# Nanobody replacements against a Pseudomonas CASTOR ACT domain protein

The nanobody covered a mixed surface on its target, a CASTOR ACT domain-containing protein from Pseudomonas. Strands presented small and hydrophobic side chains along with exposed backbone, and were bordered by polar loops and an acidic stretch of helix. All structures and effects on binding described here were computed, and none was measured.

Target sequence: MGMVNFELMFRVHASAYSIYKLKGVPEAACLSMGADFLSLSIALNETTLICTSNIQIAGCVVEQASLAWRCLEVISDHPADVVGLIAFVSNTLAGAGISMLTISSFAGDYFFVKDESLDHAITVLGAAGNIFTSITEPQGGAE

Starting nanobody: DVQLQASGGGSVQAGGSLRLSCVASQNIDSFSIMGWYRQVPGSQRERVALIKGNIFEYAGSVEGRFTISRDNAKNSIYLQMNNLKPEDSAVYYCRAFNSGPYWGQGTQVTVSS

Predicted complex (target, then binder):
């Protein structure tokens, strides 16, 4: 029985993200101002917006917010129906005690961690399962 | 690149108050996230209080006792810490999220029984 190995490349988004619990739906203009990623989820009892911190919420009430999240985007070439990618990332982060949120689009996978956990997340993902990390800024802040 | 300078730490008896200040080297957009974190030796940093415009986030352990505020004219944020407990003893750091990811220097808060 063979083990599934992942060689994932991540882009670490430069922008910080906010997660909002909303009452109502935000104005379409603020939704179209999204930078690298925006997710709006409308469920029976909850509307959630994930967006870059530069977006100003208008047209609805912010009930709660969780600020200062960072995004790790999978940019490596994998089929949309690849098996075990989310499980591998989630298990690796959970093993390190790192809370995370995941959103999948048609062709993309996005993982969010709290900003204070980012360096730890990069370290543990880099150490596990032949993972390669692509970062748009210097790692570890040592430079 | 924005540099941040935290100050206002010190020693206080349990039940006392302290006010921390953080001054940015240049103007920071009021819709950018700024905030306070703390760290005890041997532990990970934990978030204490964050502000973005009129939106606030507090750690559960400090809610009702700590208040974050921002003075845009002075490029500063503040943390008013009331009813301090020994568990609040830590190095406190400020951070702005419109610049690089480094933490800067902190200010020590020590709360004695």
């Amino acid at each position: 029985m063979g083990m599934v190995n992942f060689e994932l490349m991540f882009r670490v988004h430069a922008s910080a993200y906010s997660i909002y619990k909303l009452k109502g739906v935000p104005e379409a203009a603020c939704l179209s101002m999204g930078a690298d990623f925006l997710s709006l989820s409308i469920a029976l009892n909850e509307t959630t917006l994930i967006c870059t911190s530069n977006i100003q919420i208008a047209g609805c009430v912010v009930e709660q917010a969780s600020l200062a999240w960072r995004c790790l985007e999978v940019i490596s070439d994998h089929p949309a129906d690849v098996v075990g990618l989310i499980a591998f990332v989630s298990n690796t982060l959970a093993g390190a005690g790192i809370s995370m949120l995941t959103i999948s689009s048609f062709a993309g996978d996005y993982f969010f961690v709290k900003d204070e956990s980012l360096d730890h997340a990069i370290t543990v993902l880099g150490a596990a399962g032949n993972i390669f990390t692509s970062i748009t800024e210097p790692q570890g802040g040592a430079e | 690149d924005v540099q941040l300078q935290a100050s206002g730490g010190g020693s206080v008896q349990a039940g006392g108050s302290l006010r921390l200040s953080c001054v940015a080297s240049q103007n920071i957009d009021s819709f950018s996230i700024m905030g306070w974190y703390r760290q005890v030796p041997g532990s990970q940093r934990e978030r204490v209080a964050l502000i973005k415009g009129n939106i606030f986030e507090y750690a559960g352990s400090v809610e009702g006792r700590f208040t974050i505020s921002r003075d845009n004219a002075k490029n500063s944020i503040y943390l008013q810490m009331n009813n301090l407990k020994p568990e609040d003893s830590a190095v406190y750091y400020c951070r702005a999220f419109n610049s690089g990811p480094y933490w800067g220097q902190g200010t020590q808060v020590t709360v004695s029984s």

Residues were numbered sequentially along each chain, not by an antibody scheme. In the starting model, the binder's CDR2 lay against target Y20, S53 and L67, while CDR3 reached target A16, A68 and D115. Framework residues met the helix at target E116. This design served as the first lead.

## 1. F to I at position 56

Replacing F with I at position 56 of CDR2 was predicted to leave the stability of the complex about the same. Neither the aromatic ring nor the smaller branched chain kept a lasting contact with the target, so the interface probably had little to gain or lose. The starting design remained the current lead.

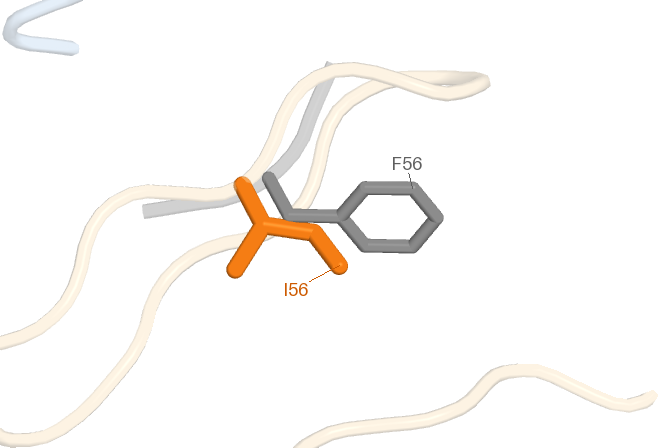
F to I at position 56, with the old side chain gray, the new one orange, and no target residue (blue in other close-ups) near enough to draw. In every panel, a dashed line is a polar contact in that particular model; the discussion ignores those that don't recur across predictions.

## 2. E to W at position 57

E to W at position 57, in CDR2, was predicted to destabilize the complex severely. Binder E57 had rested against target S66 and hydrogen-bonded to the backbone of target L67. With W, the nanobody could not be placed reliably. A bulky indole probably could not substitute for the carboxylate as a hydrogen-bond acceptor, and E57 was retained.

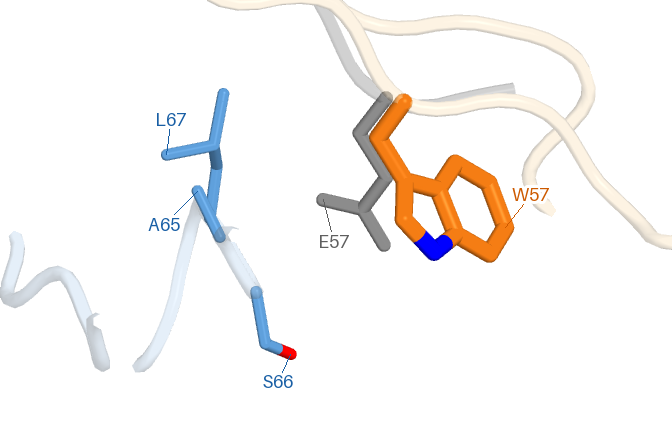
E to W at position 57, with target A65, S66 and L67.

## 3. G to N at position 100

The variant with G to N at position 100, in CDR3, was predicted to stabilize the complex and became the current lead. G100 had made no persistent contact, whereas N100 lay against target P138. The pose also shifted: binder Y37 gained a hydrogen bond and packing with target D115, and binder S32 met target S53. Meanwhile, binder F31 left target Q56, and binder I33 left target L67 and A68. The benefit may have come from the repositioning as well as the added side chain.

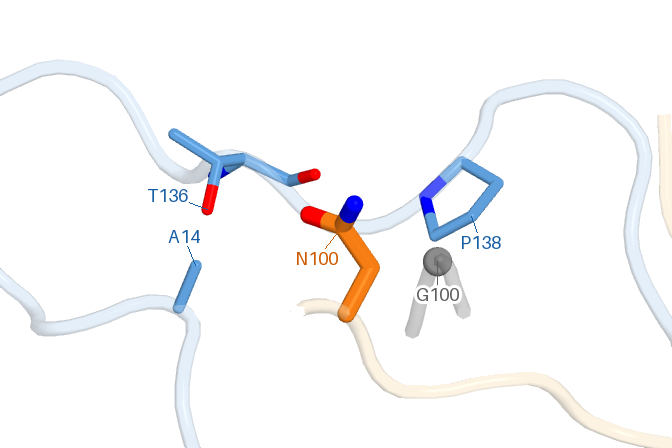
G to N at position 100, with the old binder laid onto the new pose beside target A14, T136 and P138.

## 4. P to G at position 101

Predicted stability changed little with P to G at position 101 of CDR3. The proline ring had leaned on target E137 and P138, while glycine instead made a hydrogen bond from its backbone to target E143. Binder R95 exchanged a salt bridge to target E137 for one to E143, and binder K52 lost its hydrogen bond to target Y20. Gains and losses appeared to cancel, and the replacement was not kept.

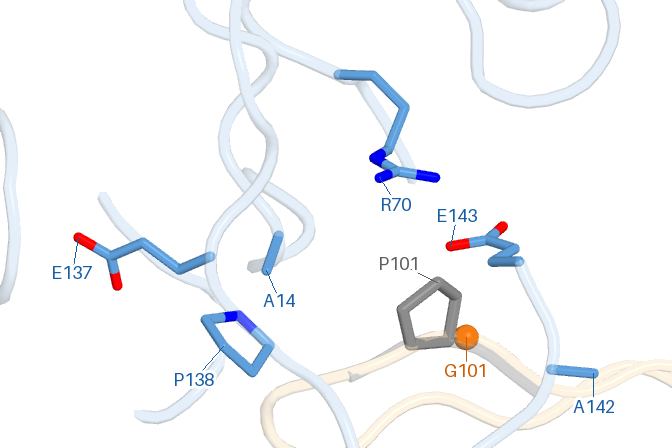
P to G at position 101, with target residues including E137, P138 and E143.

## 5. K to R at position 52

K to R at position 52, in CDR2, was predicted to be about neutral. Like lysine, arginine hydrogen-bonded to target Y20 and the backbone of target S53 and I55, and touched target L67. One long, positive donor seemed to serve as well as the other, so the current lead stood.

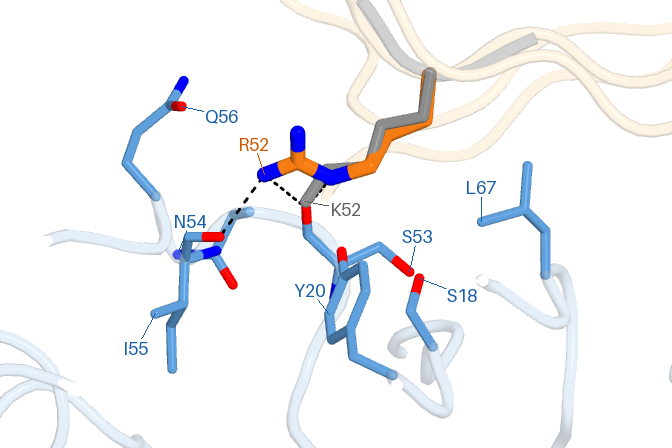
K to R at position 52, with target residues including Y20, S53, I55 and L67.

## 6. R to N at position 95

A large predicted destabilization followed R to N at position 95 of CDR3. Binder R95 had formed salt bridges with target D115 and E137, despite lying near the positive target R70. N95 held no stable contact, the pose moved, and binder Y37 lost its hold on target D115. The short, neutral amide probably lacked the reach and charge for this acidic patch, and R95 stayed.

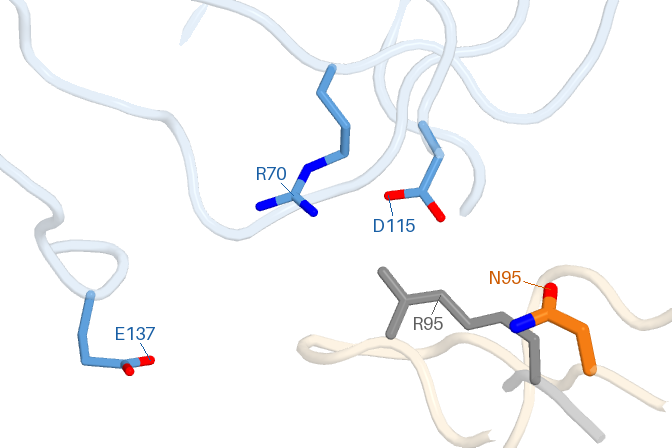
R to N at position 95, with target R70, D115 and E137.

## 7. S to G at position 99

Replacing S with G at position 99 of CDR3 was predicted neither to stabilize nor to destabilize the complex appreciably. Both residues only grazed target A14 and S15, suggesting that the serine hydroxyl contributed little. The current lead was unchanged.

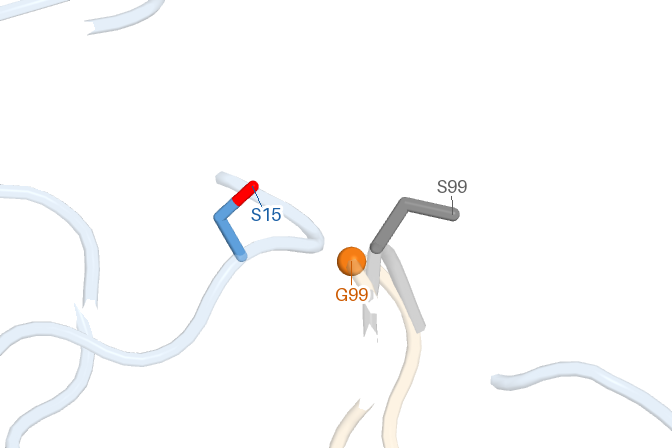
S to G at position 99, with target S15.

## 8. E to L at position 57

E to L at position 57 was predicted to destabilize the complex strongly and was discarded. In the current lead, this CDR2 glutamate hydrogen-bonded to the backbone of target L67, while the leucine variant gave no dependable binding arrangement. Leucine is much smaller than tryptophan, so loss of the polar contact seemed a likelier shared cause than bulk alone.

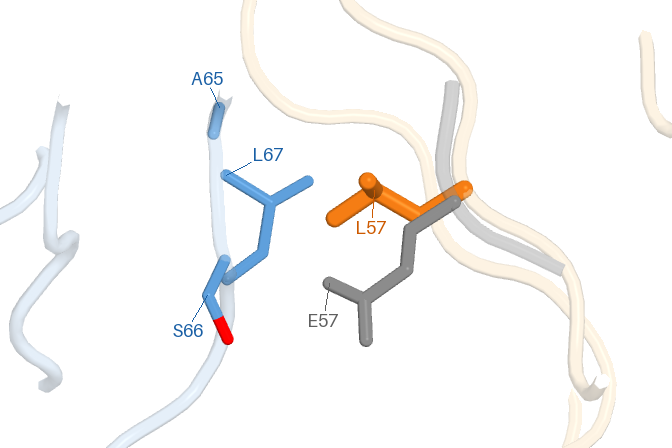
E to L at position 57, with the variant laid onto the earlier design's pose beside target A65, S66 and L67.

## 9. K to E at position 52

K to E at position 52 was predicted to stabilize the complex, and the variant, which also carried N100, became the current lead. Glutamate gave up lysine's hydrogen bonds to the backbone of target S53 and I55. It still bonded to target Y20, added a bond to target S18, and nestled against target Y20 and S53 as well as L67.

Nearby, binder S32 gained a hydrogen bond to target S53 and contact with N54, and binder I33 returned to target A68, although binder R95 lost its salt bridge to target E137. E52 formed no salt bridge itself, so the charge reversal probably helped by fitting an acceptor to the target's hydroxyl groups.

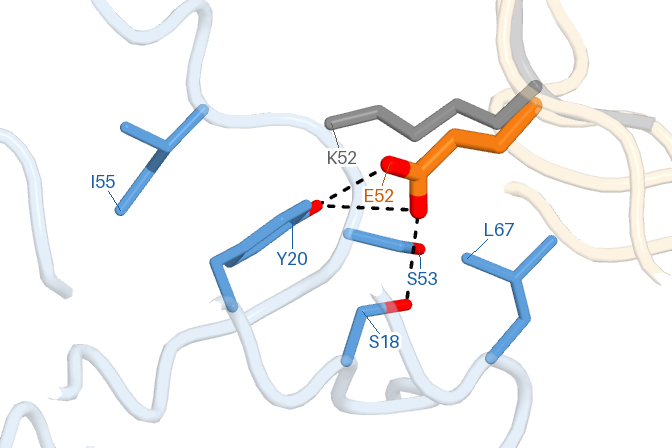
K to E at position 52, with target S18, Y20, S53, I55 and L67.

## 10. P to G at position 101

On the new lead, P to G at position 101 again left predicted stability about level. Proline had sat against target R70 and E137, whereas glycine only brushed target A14 and P138. Binder F97 picked up contact with target R70, perhaps offsetting the missing ring. P101 was retained.

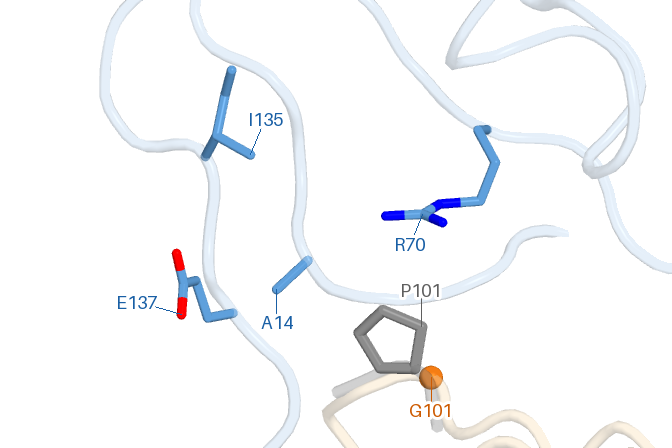
P to G at position 101, with target A14, R70, I135 and E137.

## 11. R to Y at position 95

The replacement of R with Y at position 95 was predicted to destabilize the complex. In place of arginine's salt bridge to target D115, tyrosine hydrogen-bonded to that residue and pressed against it and target A68. The pose shifted, with binder Y37 leaving target D115 and bonding to E116. A neutral hydrogen bond apparently made up for only part of the charged pairing, and the variant was dropped.

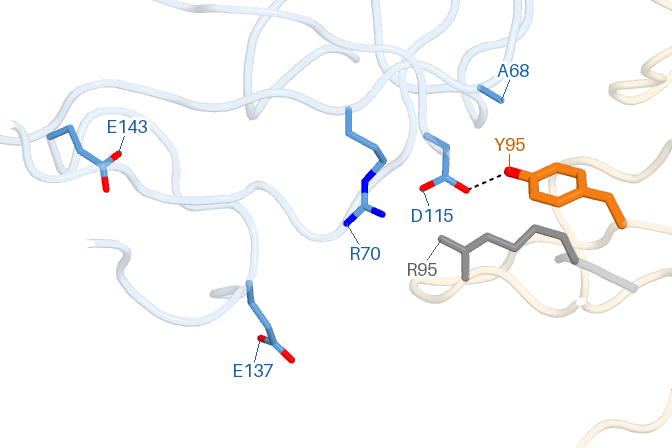
R to Y at position 95, with target A68, R70, D115, E137 and E143.

## 12. S to D at position 32

S to D at position 32, in CDR1, made no clear difference to predicted stability. Aspartate preserved the packing against target S53 and N54 but lost serine's hydrogen bond to S53. That bond therefore seemed dispensable, though the current lead kept S32.

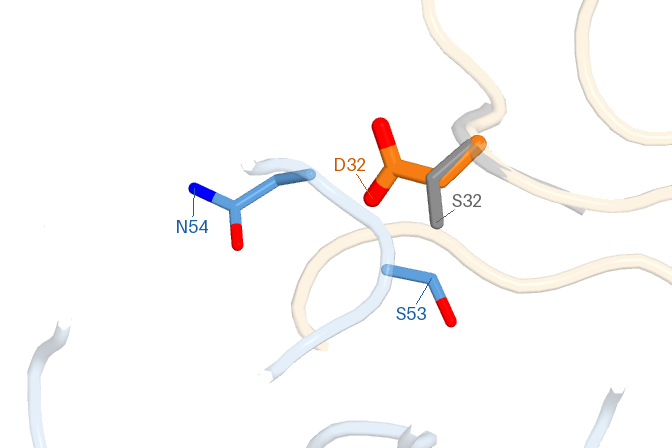
S to D at position 32, with target S53 and N54.

## 13. F to E at position 97

With F to E at position 97 of CDR3, the complex was predicted to be much less stable. The phenyl ring had covered target A16, A68 and D115, while glutamate offered only a hydrogen bond to the backbone of A16. Binder S32 and Y37 also lost their hydrogen bonds to target S53 and D115, respectively. Removing nonpolar packing and placing an acid near target D115 probably both carried a cost, and F97 stayed.

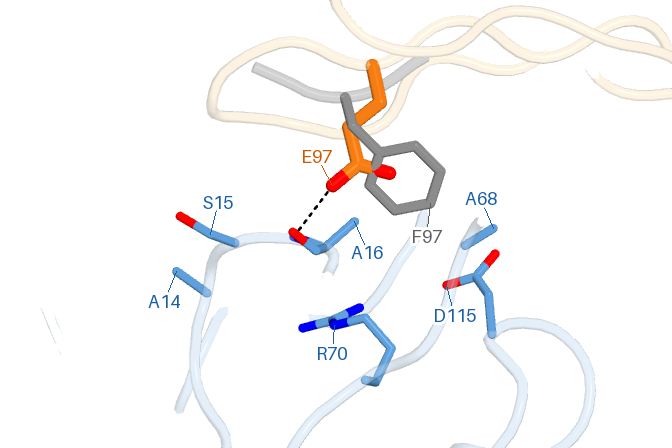
F to E at position 97, with target residues including A16, A68, R70 and D115.

## 14. I to W at position 51

I to W at position 51, in CDR2, was predicted to have little effect on the complex. Both side chains made only glancing contact with target L67, so the larger ring apparently added no useful interface. The replacement was not carried forward.

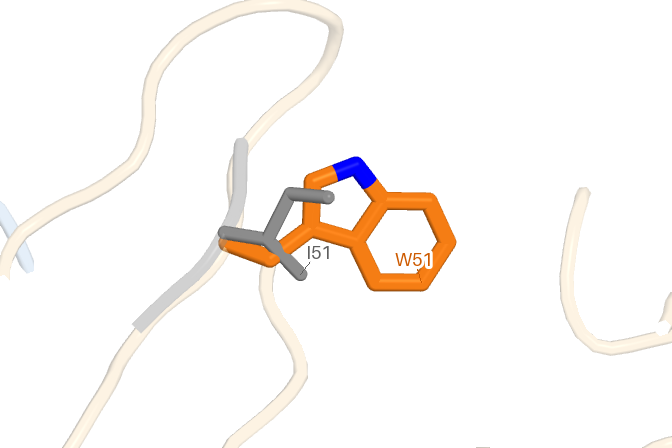
I to W at position 51, with no target residue near enough to draw.

## 15. E to Y at position 57

Changing E to Y at position 57 was predicted to destabilize the complex greatly. Binder E57 had touched target L67 and hydrogen-bonded to its backbone, but the tyrosine variant yielded no trustworthy pose. A hydroxyl on a rigid ring probably could not reproduce the geometry or charge of the carboxylate. The current lead stood.

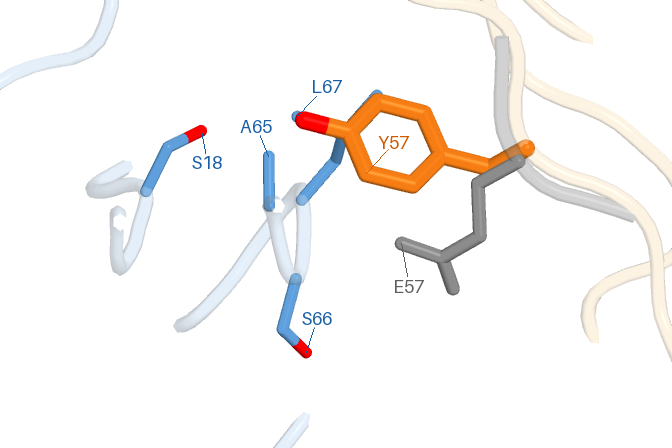
E to Y at position 57, with the variant laid onto the earlier design's pose beside target S18, A65, S66 and L67.

## The resulting design and the target's preferences

The best design combined G to N at position 100 with K to E at position 52. It was predicted to form a much more stable complex than the starting nanobody, and its interface was modelled with confidence.

Final nanobody: DVQLQASGGGSVQAGGSLRLSCVASQNIDSFSIMGWYRQVPGSQRERVALIEGNIFEYAGSVEGRFTISRDNAKNSIYLQMNNLKPEDSAVYYCRAFNSNPYWGQGTQVTVSS

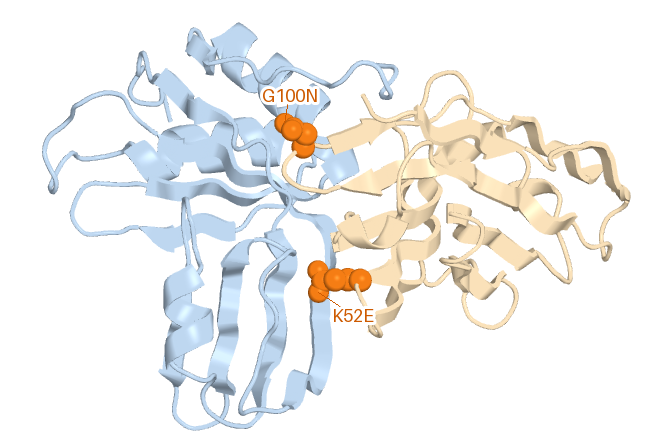
The whole final complex, with the target pale blue, the binder pale orange, and the side chains that differ from the start as orange spheres.

In CDR2, the predictions favored glutamates able to accept hydrogen bonds: binder E57 for the backbone of target L67, and binder E52 for the hydroxyls of target S18 and Y20. In CDR3, they favored the long, positive R95 opposite target D115, the nonpolar ring of F97 over target A16 and A68, and N100 rather than glycine beside target P138. Binder framework residues Y37 and R47 also engaged target D115 and E116, although no variant tested them.

The replacements tried at binder positions 32, 51, 56, 99 and 101 were tolerated without a predicted gain. The predictions argued against hydrophobic or aromatic side chains at binder position 57, neutral substitutes for the arginine at 95, and an acid in place of the ring at 97.